A phenylalanine on a helix of the target, the SKP1 component dimerisation domain-containing protein from Cotesia, sits amid a largely nonpolar surface flanked by loops and acidic side chains. The binder is a helical miniprotein of 88 residues. All structures and outcomes here are computed, and no binding has been measured.

Target sequence: MNRGNGDFVTIRCSDGDIRTRRSALQPYRALYEARSAFSGALSEIRLPHLPTSVAGQIVTWAERHMNDPGRSSFEPTQNVDVTLTPEDSNQLSSLDINTLLQVIQASDEYIILDLLSGACKRAAEVFENTDPMVLRRELFNGESGFSEEEEERLRHETEWIEEL

Starting binder: MKKPTLLDLIERMIDKFLEVIEAFLDDDDDDDDEEEFAEIEEEALEEVQEYLDERGELEWHAVRQLVKALSGFFLRLFREVRRYRRSR

Structure prediction before any mutation:
Amino acid sequence: MNRGNGDFVTIRCSDGDIRTRRSALQPYRALYEARSAFSGALSEIRLPHLPTSVAGQIVTWAERHMNDPGRSSFEPTQNVDVTLTPEDSNQLSSLDINTLLQVIQASDEYIILDLLSGACKRAAEVFENTDPMVLRRELFNGESGFSEEEEERLRHETEWIEEL
Amino acid sequence: MKKPTLLDLIERMIDKFLEVIEAFLDDDDDDDDEEEFAEIEEEALEEVQEYLDERGELEWHAVRQLVKALSGFFLRLFREVRRYRRSR
Repeated sequence: MNRGNGDFVTIRCSDGDIRTRRSALQPYRALYEARSAFSGALSEIRLPHLPTSVAGQIVTWAERHMNDPGRSSFEPTQNVDVTLTPEDSNQLSSLDINTLLQVIQASDEYIILDLLSGACKRAAEVFENTDPMVLRRELFNGESGFSEEEEERLRHETEWIEEL
Repeated sequence: MKKPTLLDLIERMIDKFLEVIEAFLDDDDDDDDEEEFAEIEEEALEEVQEYLDERGELEWHAVRQLVKALSGFFLRLFREVRRYRRSR
């Protein structure tokens, strides 16, 4: 269905594409200014290093908040202290800690301040309320928000924990 | 010059916490290393503050909350490791 194509943008990720409304992304200038100059006549944003698992979280958040009153371009100098709604909490609580850290990294990189605030708050809740012996396995021996090199190094550095 | 990302700063803090725990295990020393966790947290908060100041950003409340939660997480991990070592 091609109805409303002028209102949509395609995000080209490392492992696929995501379509969303242009107005959902409007406040995130760093995200689309970095890519819009190379889109030509096509409505696309190219993020070749970002997986759809992370970009999808940005889109889900952006679409839920697109009609919030007072929503404008978030400037780096603004204090954006987000109070998580139940819907925000449901979205973020569905993520394993490693995906959540990747969302934090992407939000920091593209200056998505409301999501950065919410994701940091959720991550803090996870670290505060989860048994460290359980969470450490997910954090160090799984797909983390760290690079493959960082993940391998952290896994090597923590092998001794399995021997306790 | 390549600037660290927020996640780079988090990783450095984690590395420092792990070094404290590893040193405890290597020395088999029961001396209280918990004060080092507070020092690492304070250093991490200063680094994050500099990072955010360089960006002109005031979003540090949630980031500081995350740093403090990580510090508490590793302190609790250290206490579990110490308790396990004592039961040997």

The binder's third helix lies across that phenylalanine, Phe127, while its first two helices reach target Asp108. Each mutant is compared with the template, the best design so far, which is initially the starting binder.

The first mutant changes glycine 56 to methionine, leucine 66 to phenylalanine, phenylalanine 73 to methionine and valine 81 to tyrosine, and comes out far behind in the prediction. The ring at 66 reaches additional target residues, Leu101 and Ile104, but Met73 gives up target Pro132 and Arg136, and Tyr81 loses target Leu164. Extra contact at one position evidently does not ensure a better design.

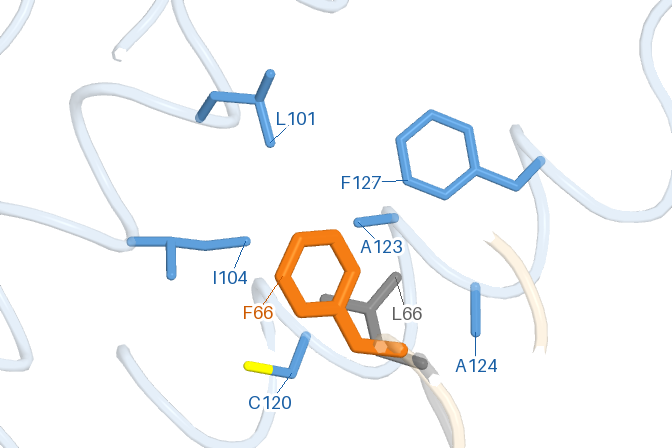
Leucine 66 to phenylalanine near target Leu101, Ile104, Cys120 and Phe127, with the old side chain gray, the new one orange and target residues blue. Each close-up shows one of several predicted models, with close polar atoms joined by dashes; the description keeps to bonds found in a majority of the models.

Changing threonine 5 to tyrosine, arginine 55 to methionine and arginine 76 to lysine puts the mutant far behind. Neutral methionine cannot keep arginine's salt bridge to target Asp108, and binder Tyr51 also lets go of that residue, which may explain the result. Lys76 hydrogen-bonds to the target backbone at Glu128 instead of Phe127.

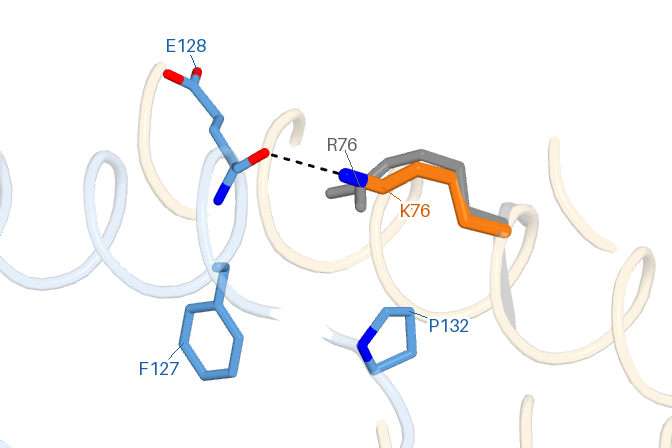
Arginine 76 to lysine beside target Phe127, Glu128 and Pro132.

With isoleucine 14 to glycine, glutamate 57 to alanine and phenylalanine 73 to alanine, the prediction falls far behind. Gly14 has no side chain to cover target Phe140 and Phe146, and Ala73 only grazes the patch around target Phe127. The binder shifts, plausibly because it has lost nonpolar bulk on two helices.

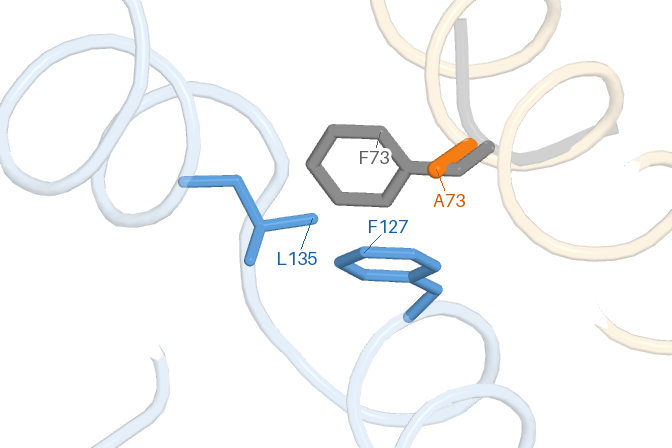
Phenylalanine 73 to alanine beside target Phe127 and Leu135.

Glutamate 22 to methionine, leucine 25 to tyrosine, glutamine 65 to methionine and arginine 76 to proline together come out far behind. The complex cannot be modelled reliably, so new contacts are unknown. In the template, residues 22 and 25 meet target Trp160, and a proline at 76 could distort the third helix.

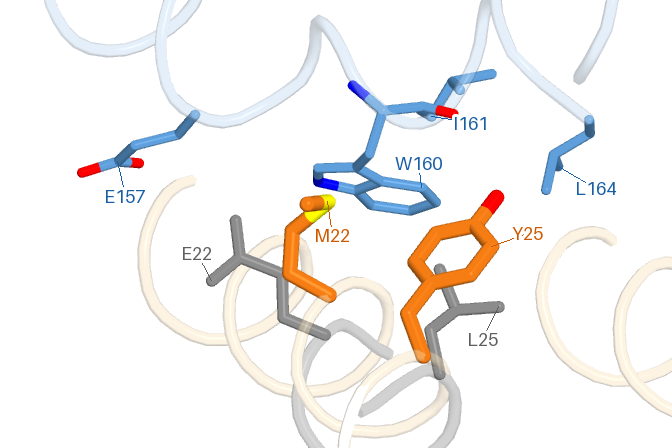
Glutamate 22 to methionine and leucine 25 to tyrosine, superimposed on the template's pose near target Glu157, Trp160 and Ile161.

A mutant combining alanine 62 to serine, leucine 66 to valine and phenylalanine 73 to lysine also lands far behind. Its placement is uncertain. All these positions face the target in the template, and lysine would bring a charge to the mostly nonpolar patch of target Phe127, Pro132 and Leu135.

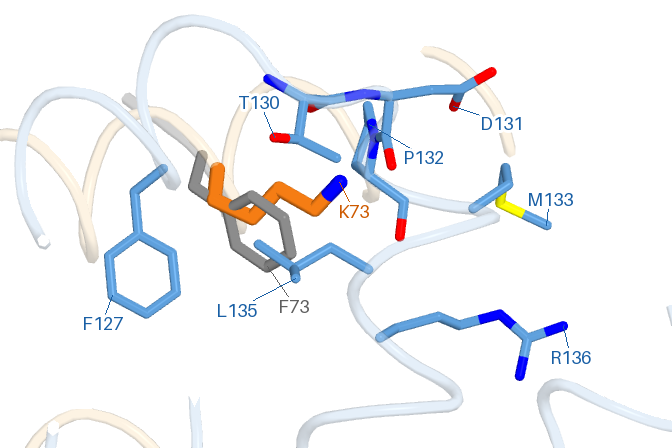
Phenylalanine 73 to lysine, superimposed on the template's pose near target Phe127, Pro132, Leu135 and Arg136.

Tyrosine 51 to histidine, glutamate 59 to aspartate and phenylalanine 73 to valine leave the design far behind. His51 keeps a hydrogen bond to target Asp108 but no longer rests against it. The shorter Asp59 trades target Val80 and Leu113 for a backbone hydrogen bond to Asn79, Val73 falls short of target Arg136, and the binder moves.

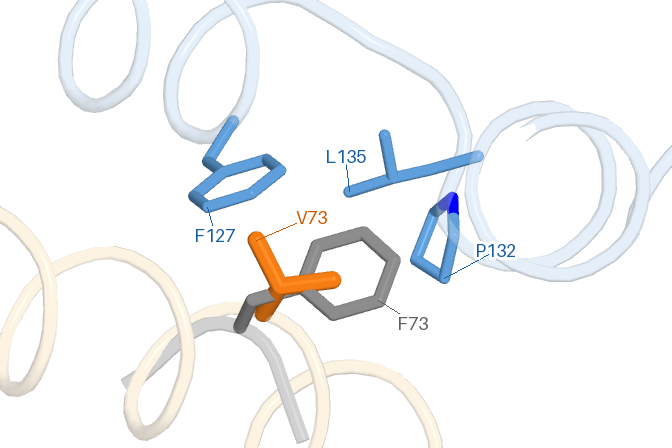
Phenylalanine 73 to valine beside target Phe127, Pro132 and Leu135.

When leucine 25 changes to tyrosine, leucine 66 to glutamate and arginine 76 to threonine, the mutant comes out far behind. No dependable binding mode emerges. Leu66 lies against target Cys120, Ala123 and Phe127, where burying a carboxylate would probably be costly.

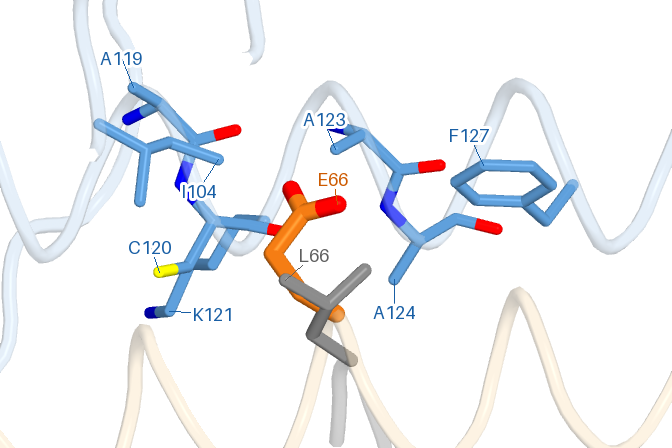
Leucine 66 to glutamate, superimposed on the template's pose near target Cys120, Ala123 and Phe127.

Isoleucine 14 to leucine, glutamate 59 to aspartate and valine 63 to alanine put the prediction far behind. Leu14 retains target Phe146 but loses Phe140, Asp59 withdraws from target Val80 and Leu113, and Ala63 loses a faint touch on target Cys120. These conservative changes each thin the nonpolar contact, and their effects may add up.

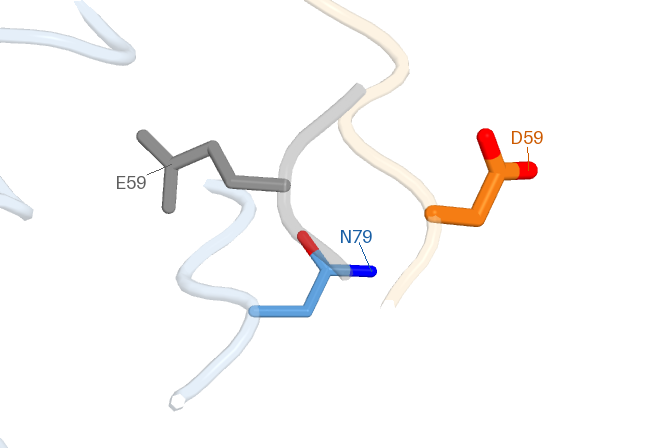
Glutamate 59 to aspartate beside target Asn79.

Lysine 3 to asparagine, leucine 18 to glutamate, glutamate 57 to arginine and glutamate 80 to aspartate bring the mutant out ahead in the prediction. Reversing the charge at 57 turns a marginal loop residue into a salt-bridge partner for target Asp108. The binder shifts, and Glu18 meets target Gly145 and Phe146, while Asp80 sits near the like charge of target Asp131 and Asn3 stays out of contact. The salt bridge is a plausible cause, though it is not tested alone. This mutant becomes the template.

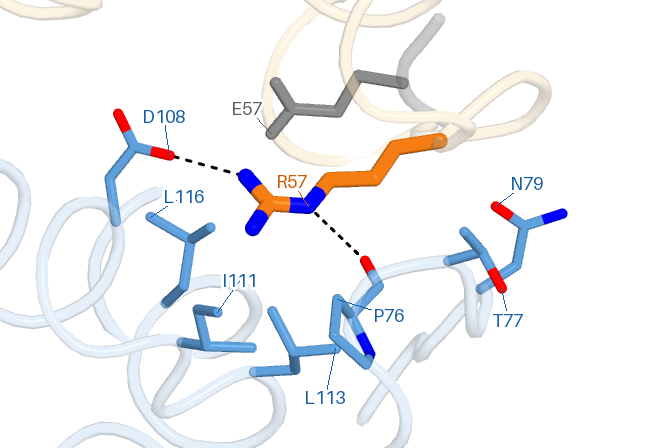
Glutamate 57 to arginine near target Asp108, Ile111 and Leu113.

Changing glutamate 11 to leucine, glutamate 59 to valine and histidine 61 to proline comes out ahead of that template. Val59 sets a nonpolar side chain against target Leu113 and Leu116 and makes a backbone hydrogen bond to Asn79. Pro61, at the start of the third helix, rests on target Asn79 and Asp81, where histidine made no lasting contact. Leu11 leaves the interface, so the gain probably comes from the closer fit of residues 59 and 61. All three changes carry forward into the new template.

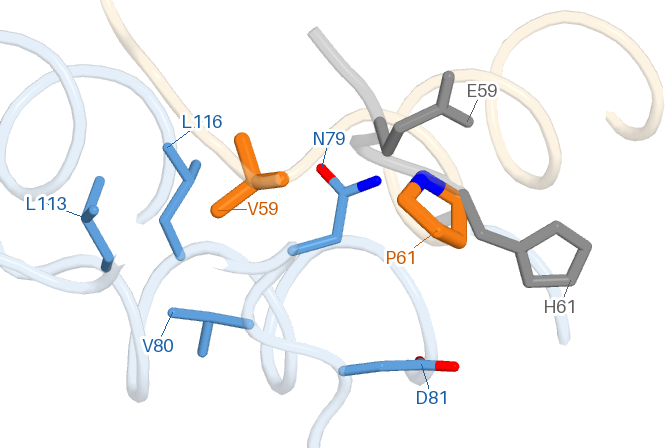
Glutamate 59 to valine and histidine 61 to proline beside target Asn79, Asp81, Leu113 and Leu116.

The combination of proline 61 to glutamine, alanine 62 to glycine, valine 63 to arginine and aspartate 80 to glutamine falls far behind. Gln61 merely brushes the target loop, and Gly62 loses target Ser117 and Lys121. Arg63 gains a salt bridge to target Asp108, but this apparently cannot offset a looser start to the helix.

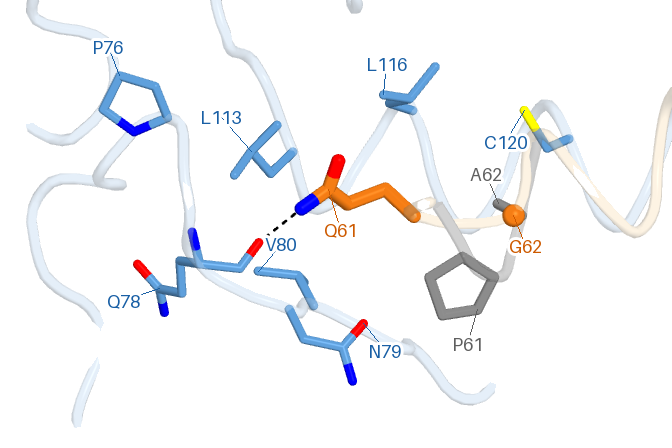
Proline 61 to glutamine and alanine 62 to glycine near target Asn79, Val80 and Cys120.

Leucine 25 to glutamate, leucine 70 to isoleucine and arginine 76 to methionine come out about level with the template, which is retained. Ile70 still meets target Phe127. Glu25 loses a hydrogen bond to target Arg153, and Met76 loses those to the target backbone at Phe127 and Thr130. These bonds seem dispensable, although a new salt bridge from binder Glu18 to target Arg136 may compensate.

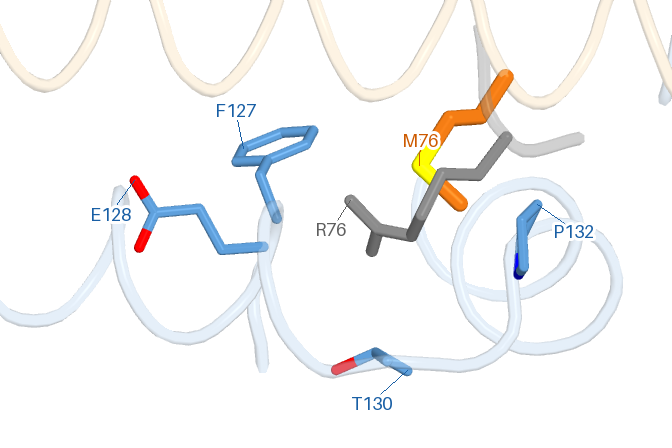
Arginine 76 to methionine near target Phe127, Glu128 and Thr130.

With glutamate 18 to arginine, leucine 77 to tyrosine and aspartate 80 to asparagine, the prediction is roughly even and the template stays. Arg18 pairs with target Glu150, Tyr77 adds target Met133, and Asn80 removes the like charge near target Asp131. Binder Phe73 loses target Arg136, but the contacts do not clearly explain the lack of gain.

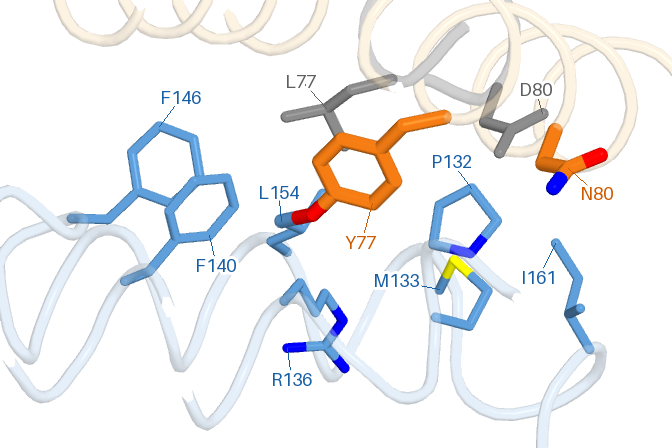
Leucine 77 to tyrosine and aspartate 80 to asparagine near target Pro132, Met133 and Arg136.

Glutamate 18 to lysine, arginine 57 to lysine, tyrosine 84 to arginine and arginine 88 to serine also finish about level and are not kept. Despite a shift of the binder, Lys57 preserves the salt bridge and hydrogen bond to target Asp108, suggesting that either positive side chain serves. The other changed residues make no lasting contact.

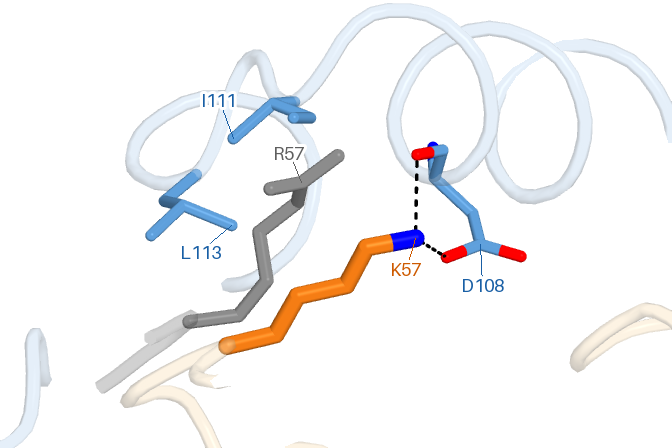
Arginine 57 to lysine beside target Asp108, Ile111 and Leu113.

A mutant with arginine 57 to glycine, leucine 66 to valine, leucine 77 to histidine and arginine 85 to tyrosine comes out far behind. Gly57 abandons target Asp108, and the backbone hydrogen bonds from binder residues 59 and 60 to target Asn79 disappear. Val66 loses target Ala123 and His77 loses target Arg136, so the blame cannot be assigned to one change.

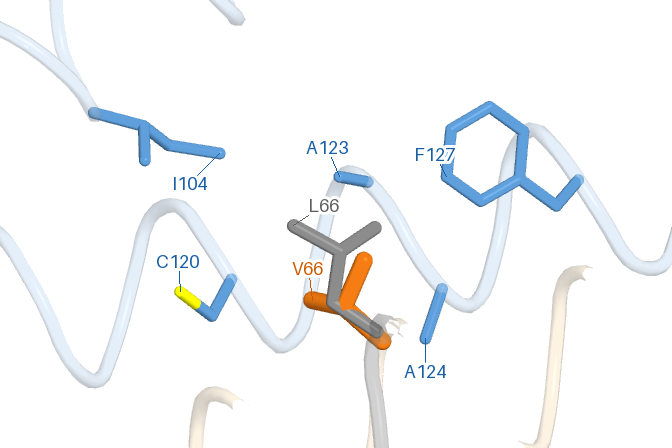
Leucine 66 to valine near target Cys120, Ala123 and Phe127.

Leucine 25 to glutamate, leucine 58 to glycine and leucine 70 to isoleucine leave the prediction about level. Gly58 gives up leucine's side-chain contacts but keeps its backbone pairing with target Val80 and adds one with Gln78. That may offset the bonds lost to target Asn79, and the template is unchanged.

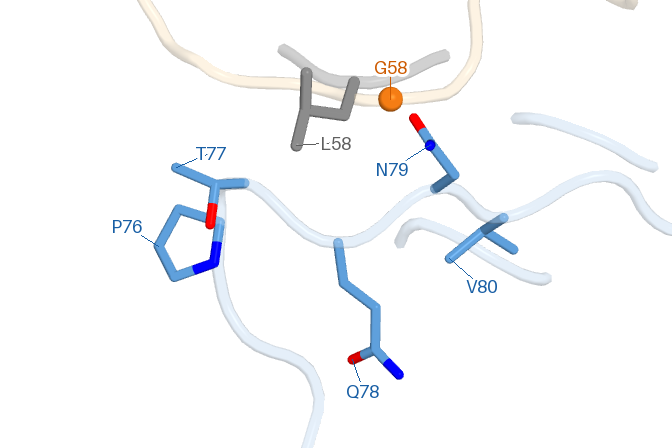
Leucine 58 to glycine along the target loop from Pro76 to Val80.

The best design is therefore the template carrying Asn3, Leu11, Glu18, Arg57, Val59, Pro61 and Asp80. It comes out far ahead of the starting binder in the prediction, with a confidently modelled interface.

Final binder: MKNPTLLDLILRMIDKFEEVIEAFLDDDDDDDDEEEFAEIEEEALEEVQEYLDERGRLVWPAVRQLVKALSGFFLRLFRDVRRYRRSR

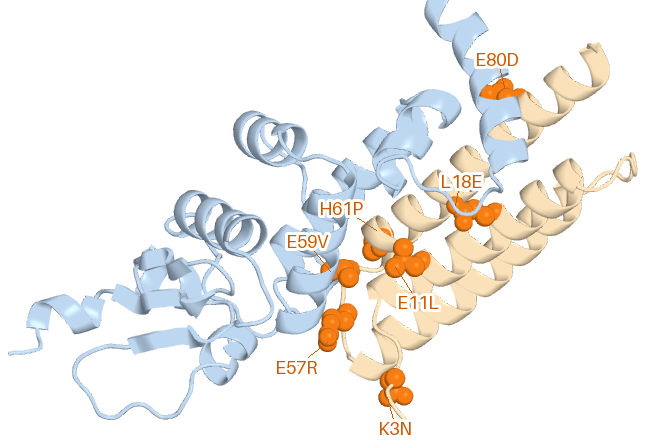
The final complex, with the target pale blue, the binder pale orange and side chains that differ from the start as orange spheres.

The predictions favor a binder that covers the target surface around Phe127 with nonpolar side chains: leucine at 66, leucine or isoleucine at 70 and phenylalanine at 73, with alanine at 62 against target Ser117 and Lys121. They favor arginine or lysine at 57, alongside Tyr51, to engage target Asp108. Valine at 59 suits target Leu113 and Leu116, while proline at 61 and backbone hydrogen bonds from 58 to 60 fit the target loop around Asn79. Binder positions 18, 25, 76 and 80 appear more tolerant.

Because the changes come in groups, these preferences are inferences. On that evidence, the predictions argue against shrinking, charging or otherwise replacing binder residues 66 and 73, removing the positive charge at 57, or loosening the start of the third helix.